Engineer: A leucine on a target helix, met by both greasy and polar binder side chains, marks this site on a VOC family protein from Chloroflexota. The target sequence is: MNHLRGLTIATINMRQMVRFYNAVFDARLKATASIGGQQFYGGAIGALELTLCPNEIAGVAAQQNRQQLRFEVSDIERVMGRGLACHGSEVNPIDEYAGAKVASLADPDGNTIEFVQLLP

The starting 70-residue minibinder is: MVKVIAELSDGREVEVEISKEFQEEIAKKRGISPKSVKLLLAAAIVLSDEEGDFDFDEDIEEALRKPRKR

How do they fit together?

Analyst: The structures and binding effects here are all predictions, not measurements. That leucine is target L84. Binder I32 and L40 lie against it, and R30 hydrogen-bonds to its backbone. Along binder helix 2, S36 hydrogen-bonds to target E90, L39 meets target E77, A43 covers target G81 and R82, and L47 and E50 also reach R82. Binder E51 and D55 form salt bridges with target R19 and R15 respectively, while binder F54 rests on target R19, A85 and C86.

Engineer: Each variant puts replacements into the best binder so far, the incumbent. Give a verdict on S19T/S48A/P67A: tighter, looser or the same?

Analyst: Predicted tighter, so it becomes the incumbent. None of these positions touches the target steadily, before or after. Elsewhere, binder D55 takes over from F54 against target R19, binder D57 hydrogen-bonds to target H87, and binder I60 meets target A85. Alanine suits helices 2 and 3 better than serine or proline, which may help, but no replacement can be credited alone.

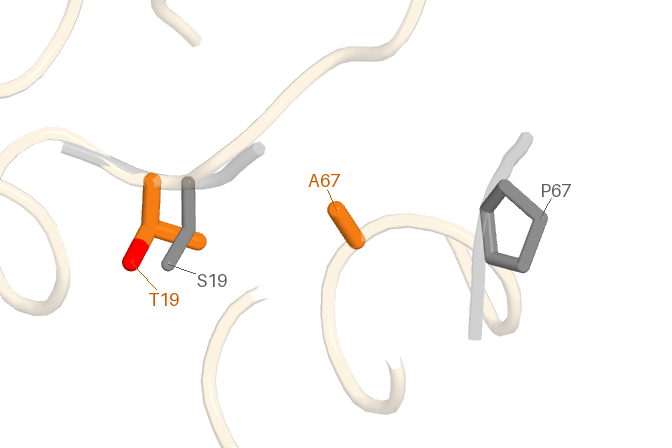
S19T and P67A, with old side chains gray and new ones orange; target residues, blue in these close-ups, are too distant to appear. In every panel, a dashed line is a polar contact in that particular model; the description keeps to bonds found in a majority of the models.

Engineer: Should I prioritize K69R?

Analyst: No particular reason; predicted binding is unchanged. One positive side chain replaces another in the binder's tail, and neither has a lasting target contact.

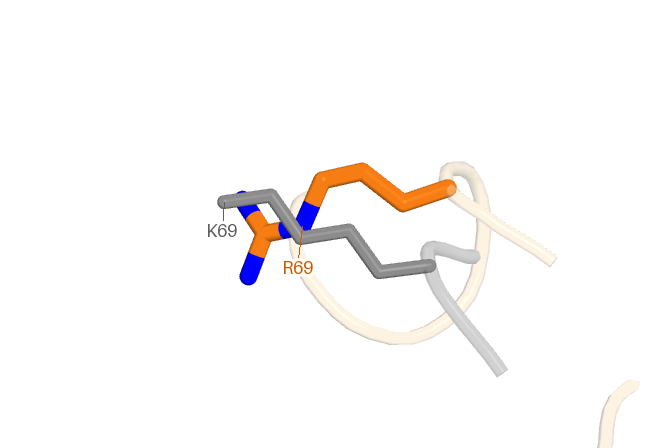
K69R, with no target residue near enough to draw.

Engineer: Label A43L as a gain, a loss or neutral.

Analyst: A large predicted loss. Binder A43 fits against target G81 and R82, whereas the leucine variant has no reliable modelled placement. Glycine lets a neighboring helix approach closely, so there is probably no room for leucine.

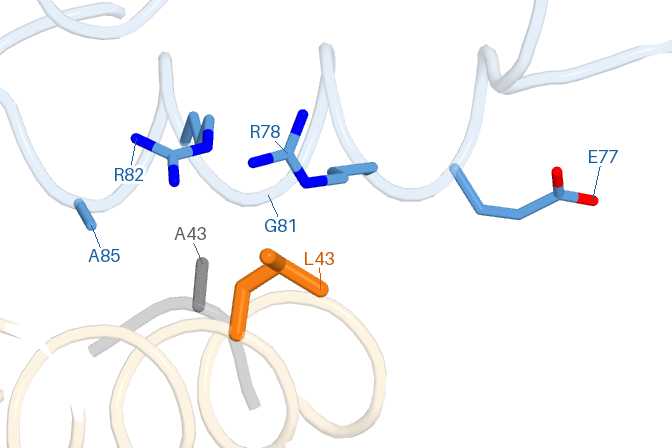
A43L beside target E77, R78, G81, R82 and A85.

Engineer: Does E50S weaken binding?

Analyst: No, predicted binding looks unaffected. The helix 2 salt bridge to target R82 disappears, while binder S33 gains contact with target P93. The charge pair may be worth little, as is common where water competes for both partners.

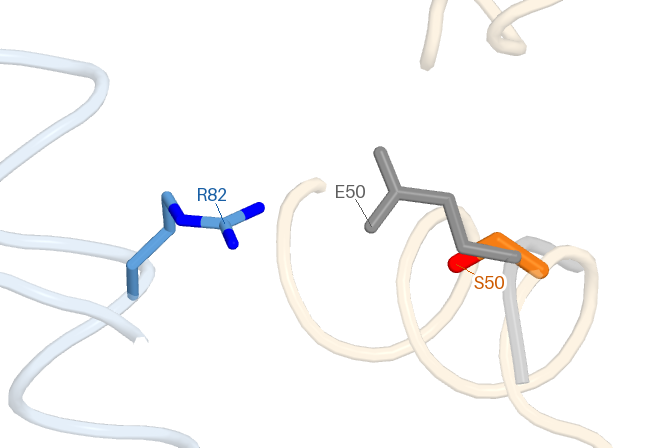
E50S beside target R82.

Engineer: What is the verdict on L47W?

Analyst: Much looser, by prediction. In helix 2, L47 lies against target R82; tryptophan also reaches target A23, A85 and C86. Binder F54 regains target R19, but E50 loses its salt bridge. The large ring may strain the fit despite touching more of the target.

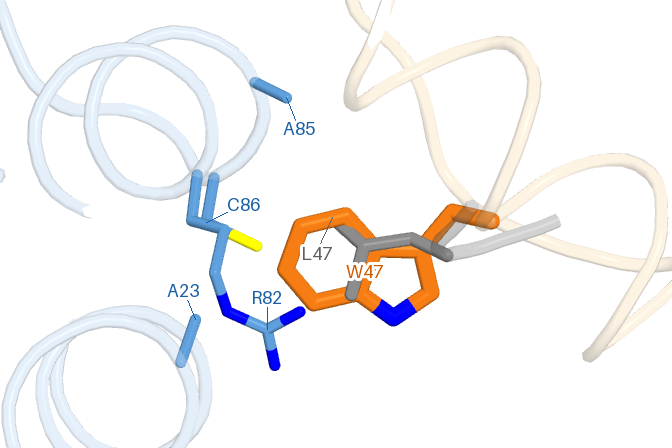
L47W among target A23, R82, A85 and C86.

Engineer: Is I26F one to prioritize?

Analyst: Yes; predicted binding rises, and it joins S19T/S48A/P67A in the incumbent. Neither side chain at this helix 1 position steadily contacts the target. Binder S33 gains target P93, and binder E50 loses its bridge to target R82. Phenylalanine might adjust the binder's internal packing, though the contacts don't establish a cause.

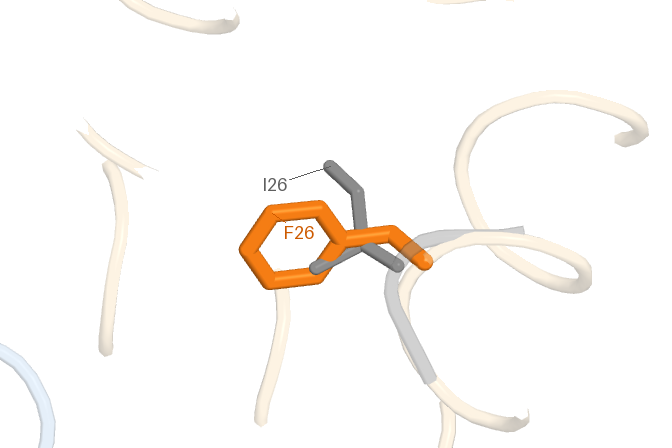
I26F, with no target residue close enough to show.

Engineer: How would you label V37A/E51Y/E61L?

Analyst: A predicted loss. Tyrosine gives up the salt bridge from helix 2 to target R19, while binder positions 37 and 61 stay off the interface. Binder S33 loses target P93 and a backbone hydrogen bond to target E90. New contacts, from binder K35 to target E77 and binder L47 and E50 to target R82, evidently don't compensate. The missing charge at 51 is a plausible cause, but it isn't isolated.

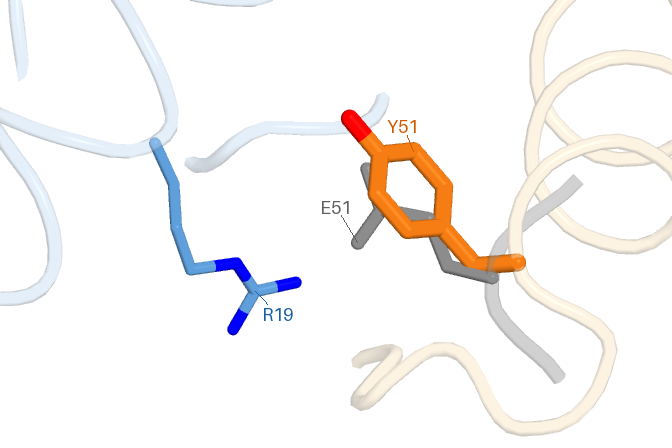
E51Y beside target R19.

Engineer: Does I60M weaken binding?

Analyst: Yes, it is predicted to. I60, in helix 3, rests on target A85, and methionine doesn't hold that contact. Binder D55 and D57 also lose their hydrogen bonds to target H87, although the E50 bridge returns. Branched, less flexible isoleucine may brace the loop that carries those aspartates.

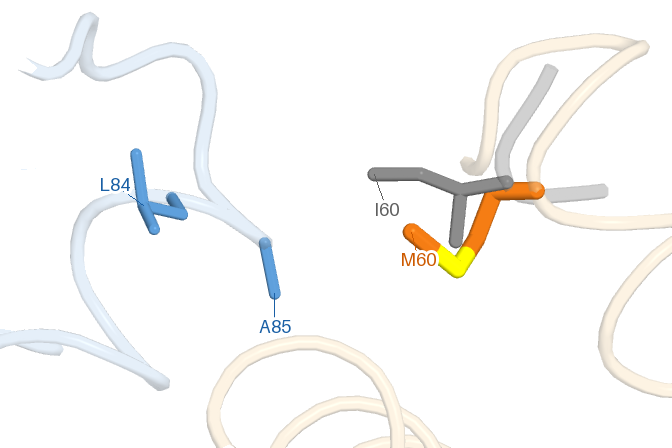
I60M near target L84 and A85.

Engineer: Tighter, looser or the same for K35R/F54Y/I60A?

Analyst: Looser, as modelled. Either residue at binder 35 only grazes target I94. In the incumbent, the loop residue F54 touches target R19 and C86; tyrosine keeps only R19. Alanine at 60 loses target A85, and contacts with target H87 and P93 recede, despite gains at target G88 and R82. This resembles I60M, though the blame could be shared.

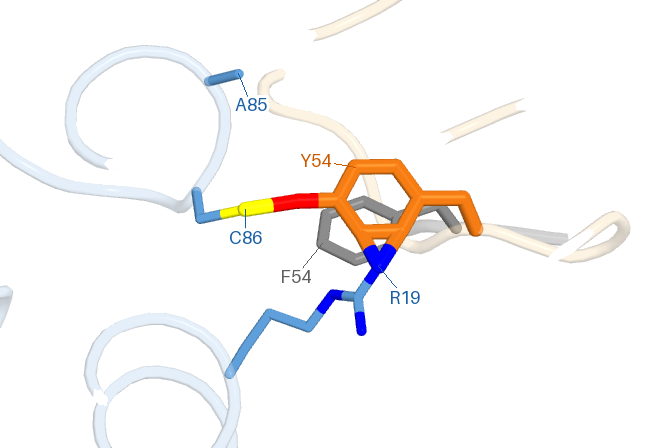
F54Y beside target R19, A85 and C86.

Engineer: Should I prioritize K69R now that the incumbent carries F26?

Analyst: No particular reason; expected binding stays level. Neither lysine nor arginine engages the target from the tail in this background either.

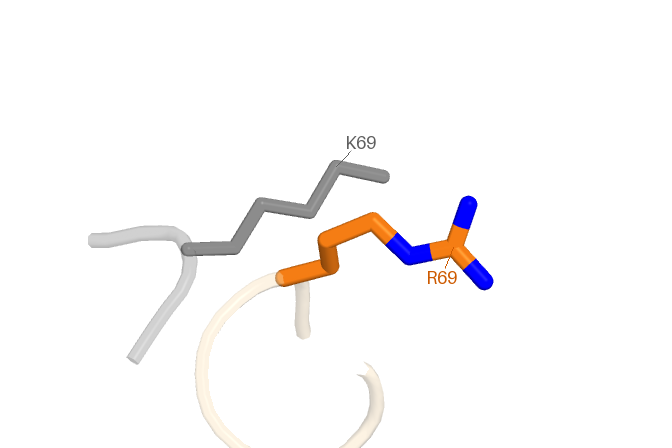
K69R, with no target residue within drawing distance.

Engineer: Gain, loss or neutral for E50Q?

Analyst: Neutral in the prediction. Binder E50 now only brushes target R82, and uncharged glutamine makes no persistent contact. As with serine, there seems little to lose by removing this charge.

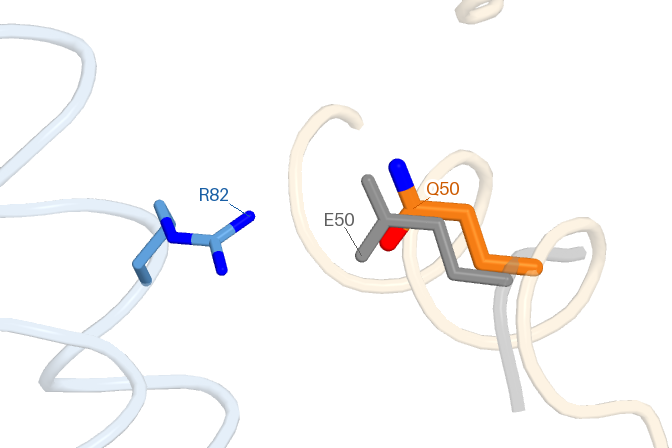
E50Q beside target R82.

Engineer: Does F26V/E61D/R65K weaken binding?

Analyst: Yes, computed binding falls. These positions in helices 1 and 3 have no steady target contacts either way. Binder S33 loses target P93 and D55 loses its backbone bond to target H87, while L47 and E50 regain target R82. Removing the helpful phenylalanine is a reasonable suspect, but the other replacements could contribute.

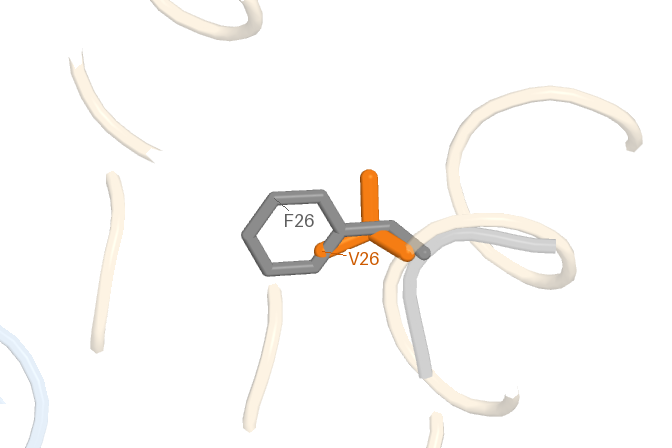
F26V, with no target residue near enough to appear.

Engineer: Give a verdict on S36A.

Analyst: Predicted to be about the same. Without its hydroxyl, this helix 2 residue loses the hydrogen bond to target E90 and only skims E90 and L84. Binder S33 gains a hydrogen bond to E90, perhaps compensating, though it leaves target P93 and binder I32 leaves target L84.

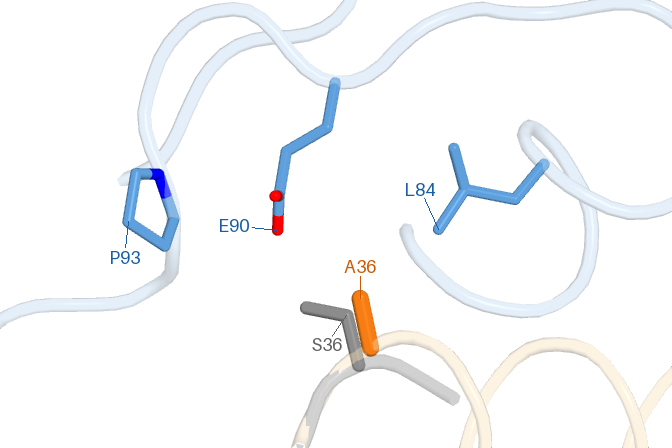
S36A near target L84, E90 and P93.

Engineer: Does F54E deserve priority?

Analyst: Not especially; modelled binding hardly changes. The binder's ring contacts with target R19 and C86 vanish, and glutamate forms no stable salt bridge despite the nearby arginine. The ring appears dispensable, for reasons the contacts don't reveal.

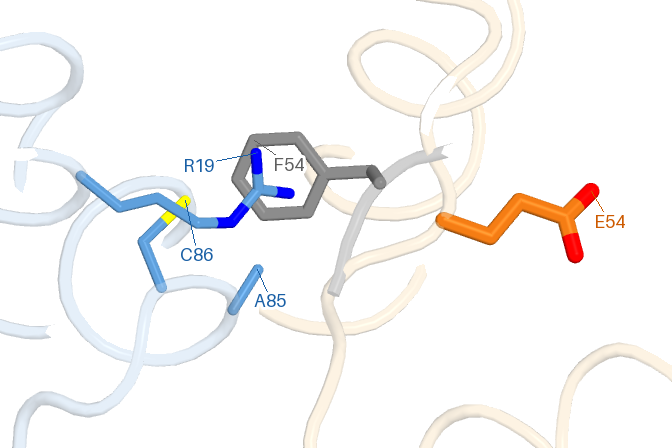
F54E beside target R19, A85 and C86.

Engineer: Which label fits R12S?

Analyst: Neutral, as predicted binding holds steady. This position in the binder's second strand has no regular target contact with either side chain, so removing its charge probably costs the interface little.

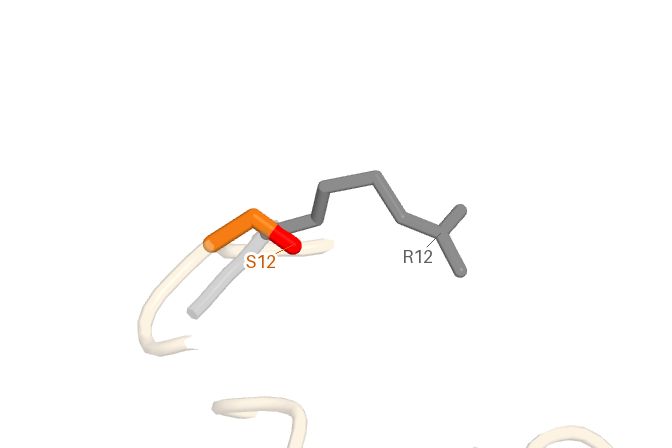
R12S, with no target residue close enough to draw.

Engineer: Does R30A/L40R/F54W weaken binding?

Analyst: Yes, predicted binding drops sharply. Alanine removes the hydrogen bond from binder helix 1 to the backbone of target L84. Arginine at 40 makes such a bond and still touches L84, but loses leucine's contact with target A85. Tryptophan keeps the contacts of F54. Putting a charge on this nonpolar patch may be costly, although these effects can't be separated.

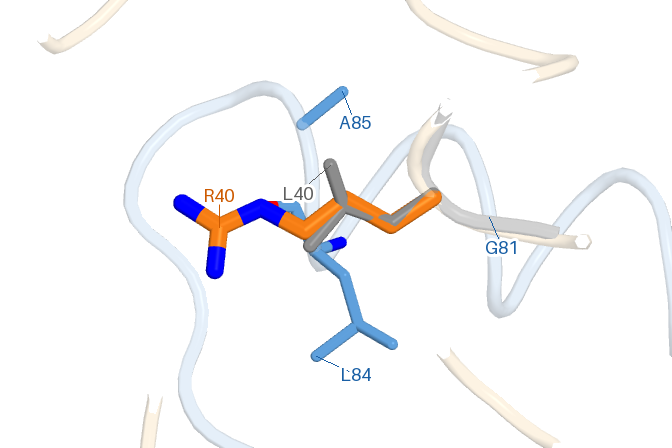
L40R beside target G81, L84 and A85.

Engineer: And the verdict on A43G?

Analyst: The same, by prediction. Glycine makes only glancing contact with target G81, R82 and A85. Binder L47 and E50 engage target R82, while I32 slips off target L84. Set beside A43L, this suggests that staying small matters more than alanine's methyl group.

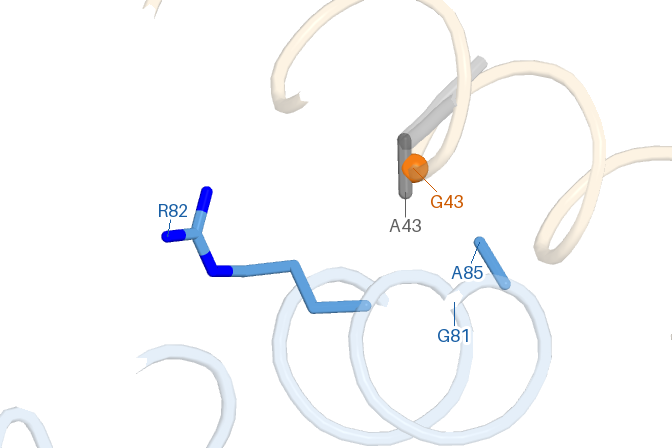
A43G facing target G81, R82 and A85.

Engineer: Should I prioritize L47I?

Analyst: No particular reason; expected binding is similar. The incumbent's L47 lightly touches target R82, A85 and C86, and isoleucine settles against R82. A nonpolar side chain of the same size seems to fit where tryptophan is too bulky.

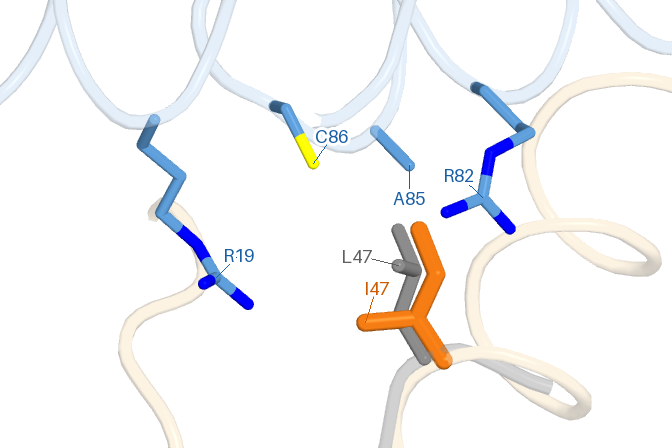
L47I near target R19, R82, A85 and C86.

Engineer: Label L39F/A43V/L47A.

Analyst: A large predicted loss. Along binder helix 2, phenylalanine keeps target E77 and adds I94, valine still meets target G81 and R82, and alanine at 47 loses leucine's light contacts. Farther off, binder D55 and D57 release target H87, and I60 releases target A85. Valine may wedge the helices apart, which would agree with A43L, but it isn't tested alone.

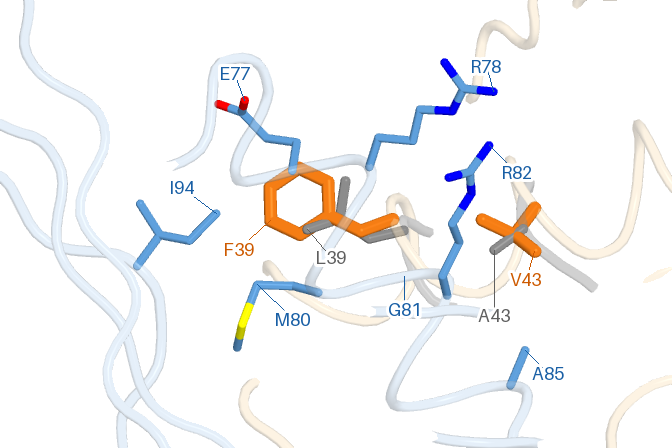
A43V and L39F near target E77, R78, M80, G81, R82, A85 and I94.

Engineer: Which design comes out best overall?

Analyst: The incumbent with S19T/I26F/S48A/P67A, predicted to bind better than the start and with a confidently modelled interface. Its sequence is: MVKVIAELSDGREVEVEITKEFQEEFAKKRGISPKSVKLLLAAAIVLADEEGDFDFDEDIEEALRKARKR

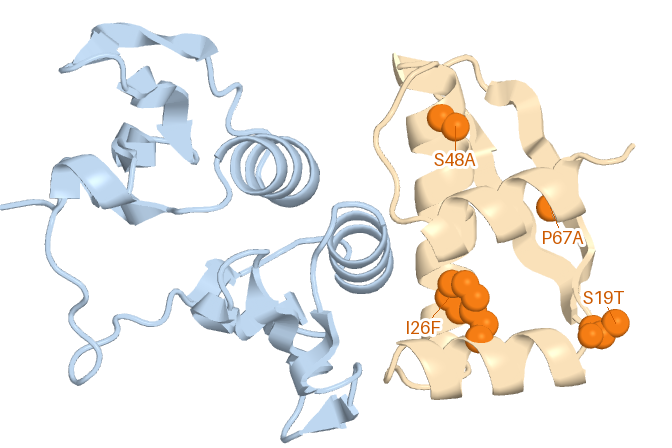
The final complex, with the target pale blue, the binder pale orange and side chains that differ from the start as orange spheres.

Engineer: So what does this target want from a binder?

Analyst: The predictions favor a close fit against the target helix bearing G81, L84 and A85. That means alanine or glycine at binder 43, leucine or isoleucine at 47, and isoleucine at 60. Nonpolar I32, L39 and L40 complete the binder's face, with R30 bonding to the target L84 backbone, though these four are never changed singly.

Around the edge, the favored design pairs binder E51 and D55 with target R19 and R15, offers D55 and D57 to target H87, and meets target E90 with S33 and S36. The binder's S36 hydroxyl, E50 charge and F54 ring each look dispensable individually. The predictions also favor F26 and the S19T/S48A/P67A group, which seem to act indirectly.

They argue against bulk at 43, tryptophan at 47 and methionine at 60, and less certainly against a charge at 40 or losing the acid at 51.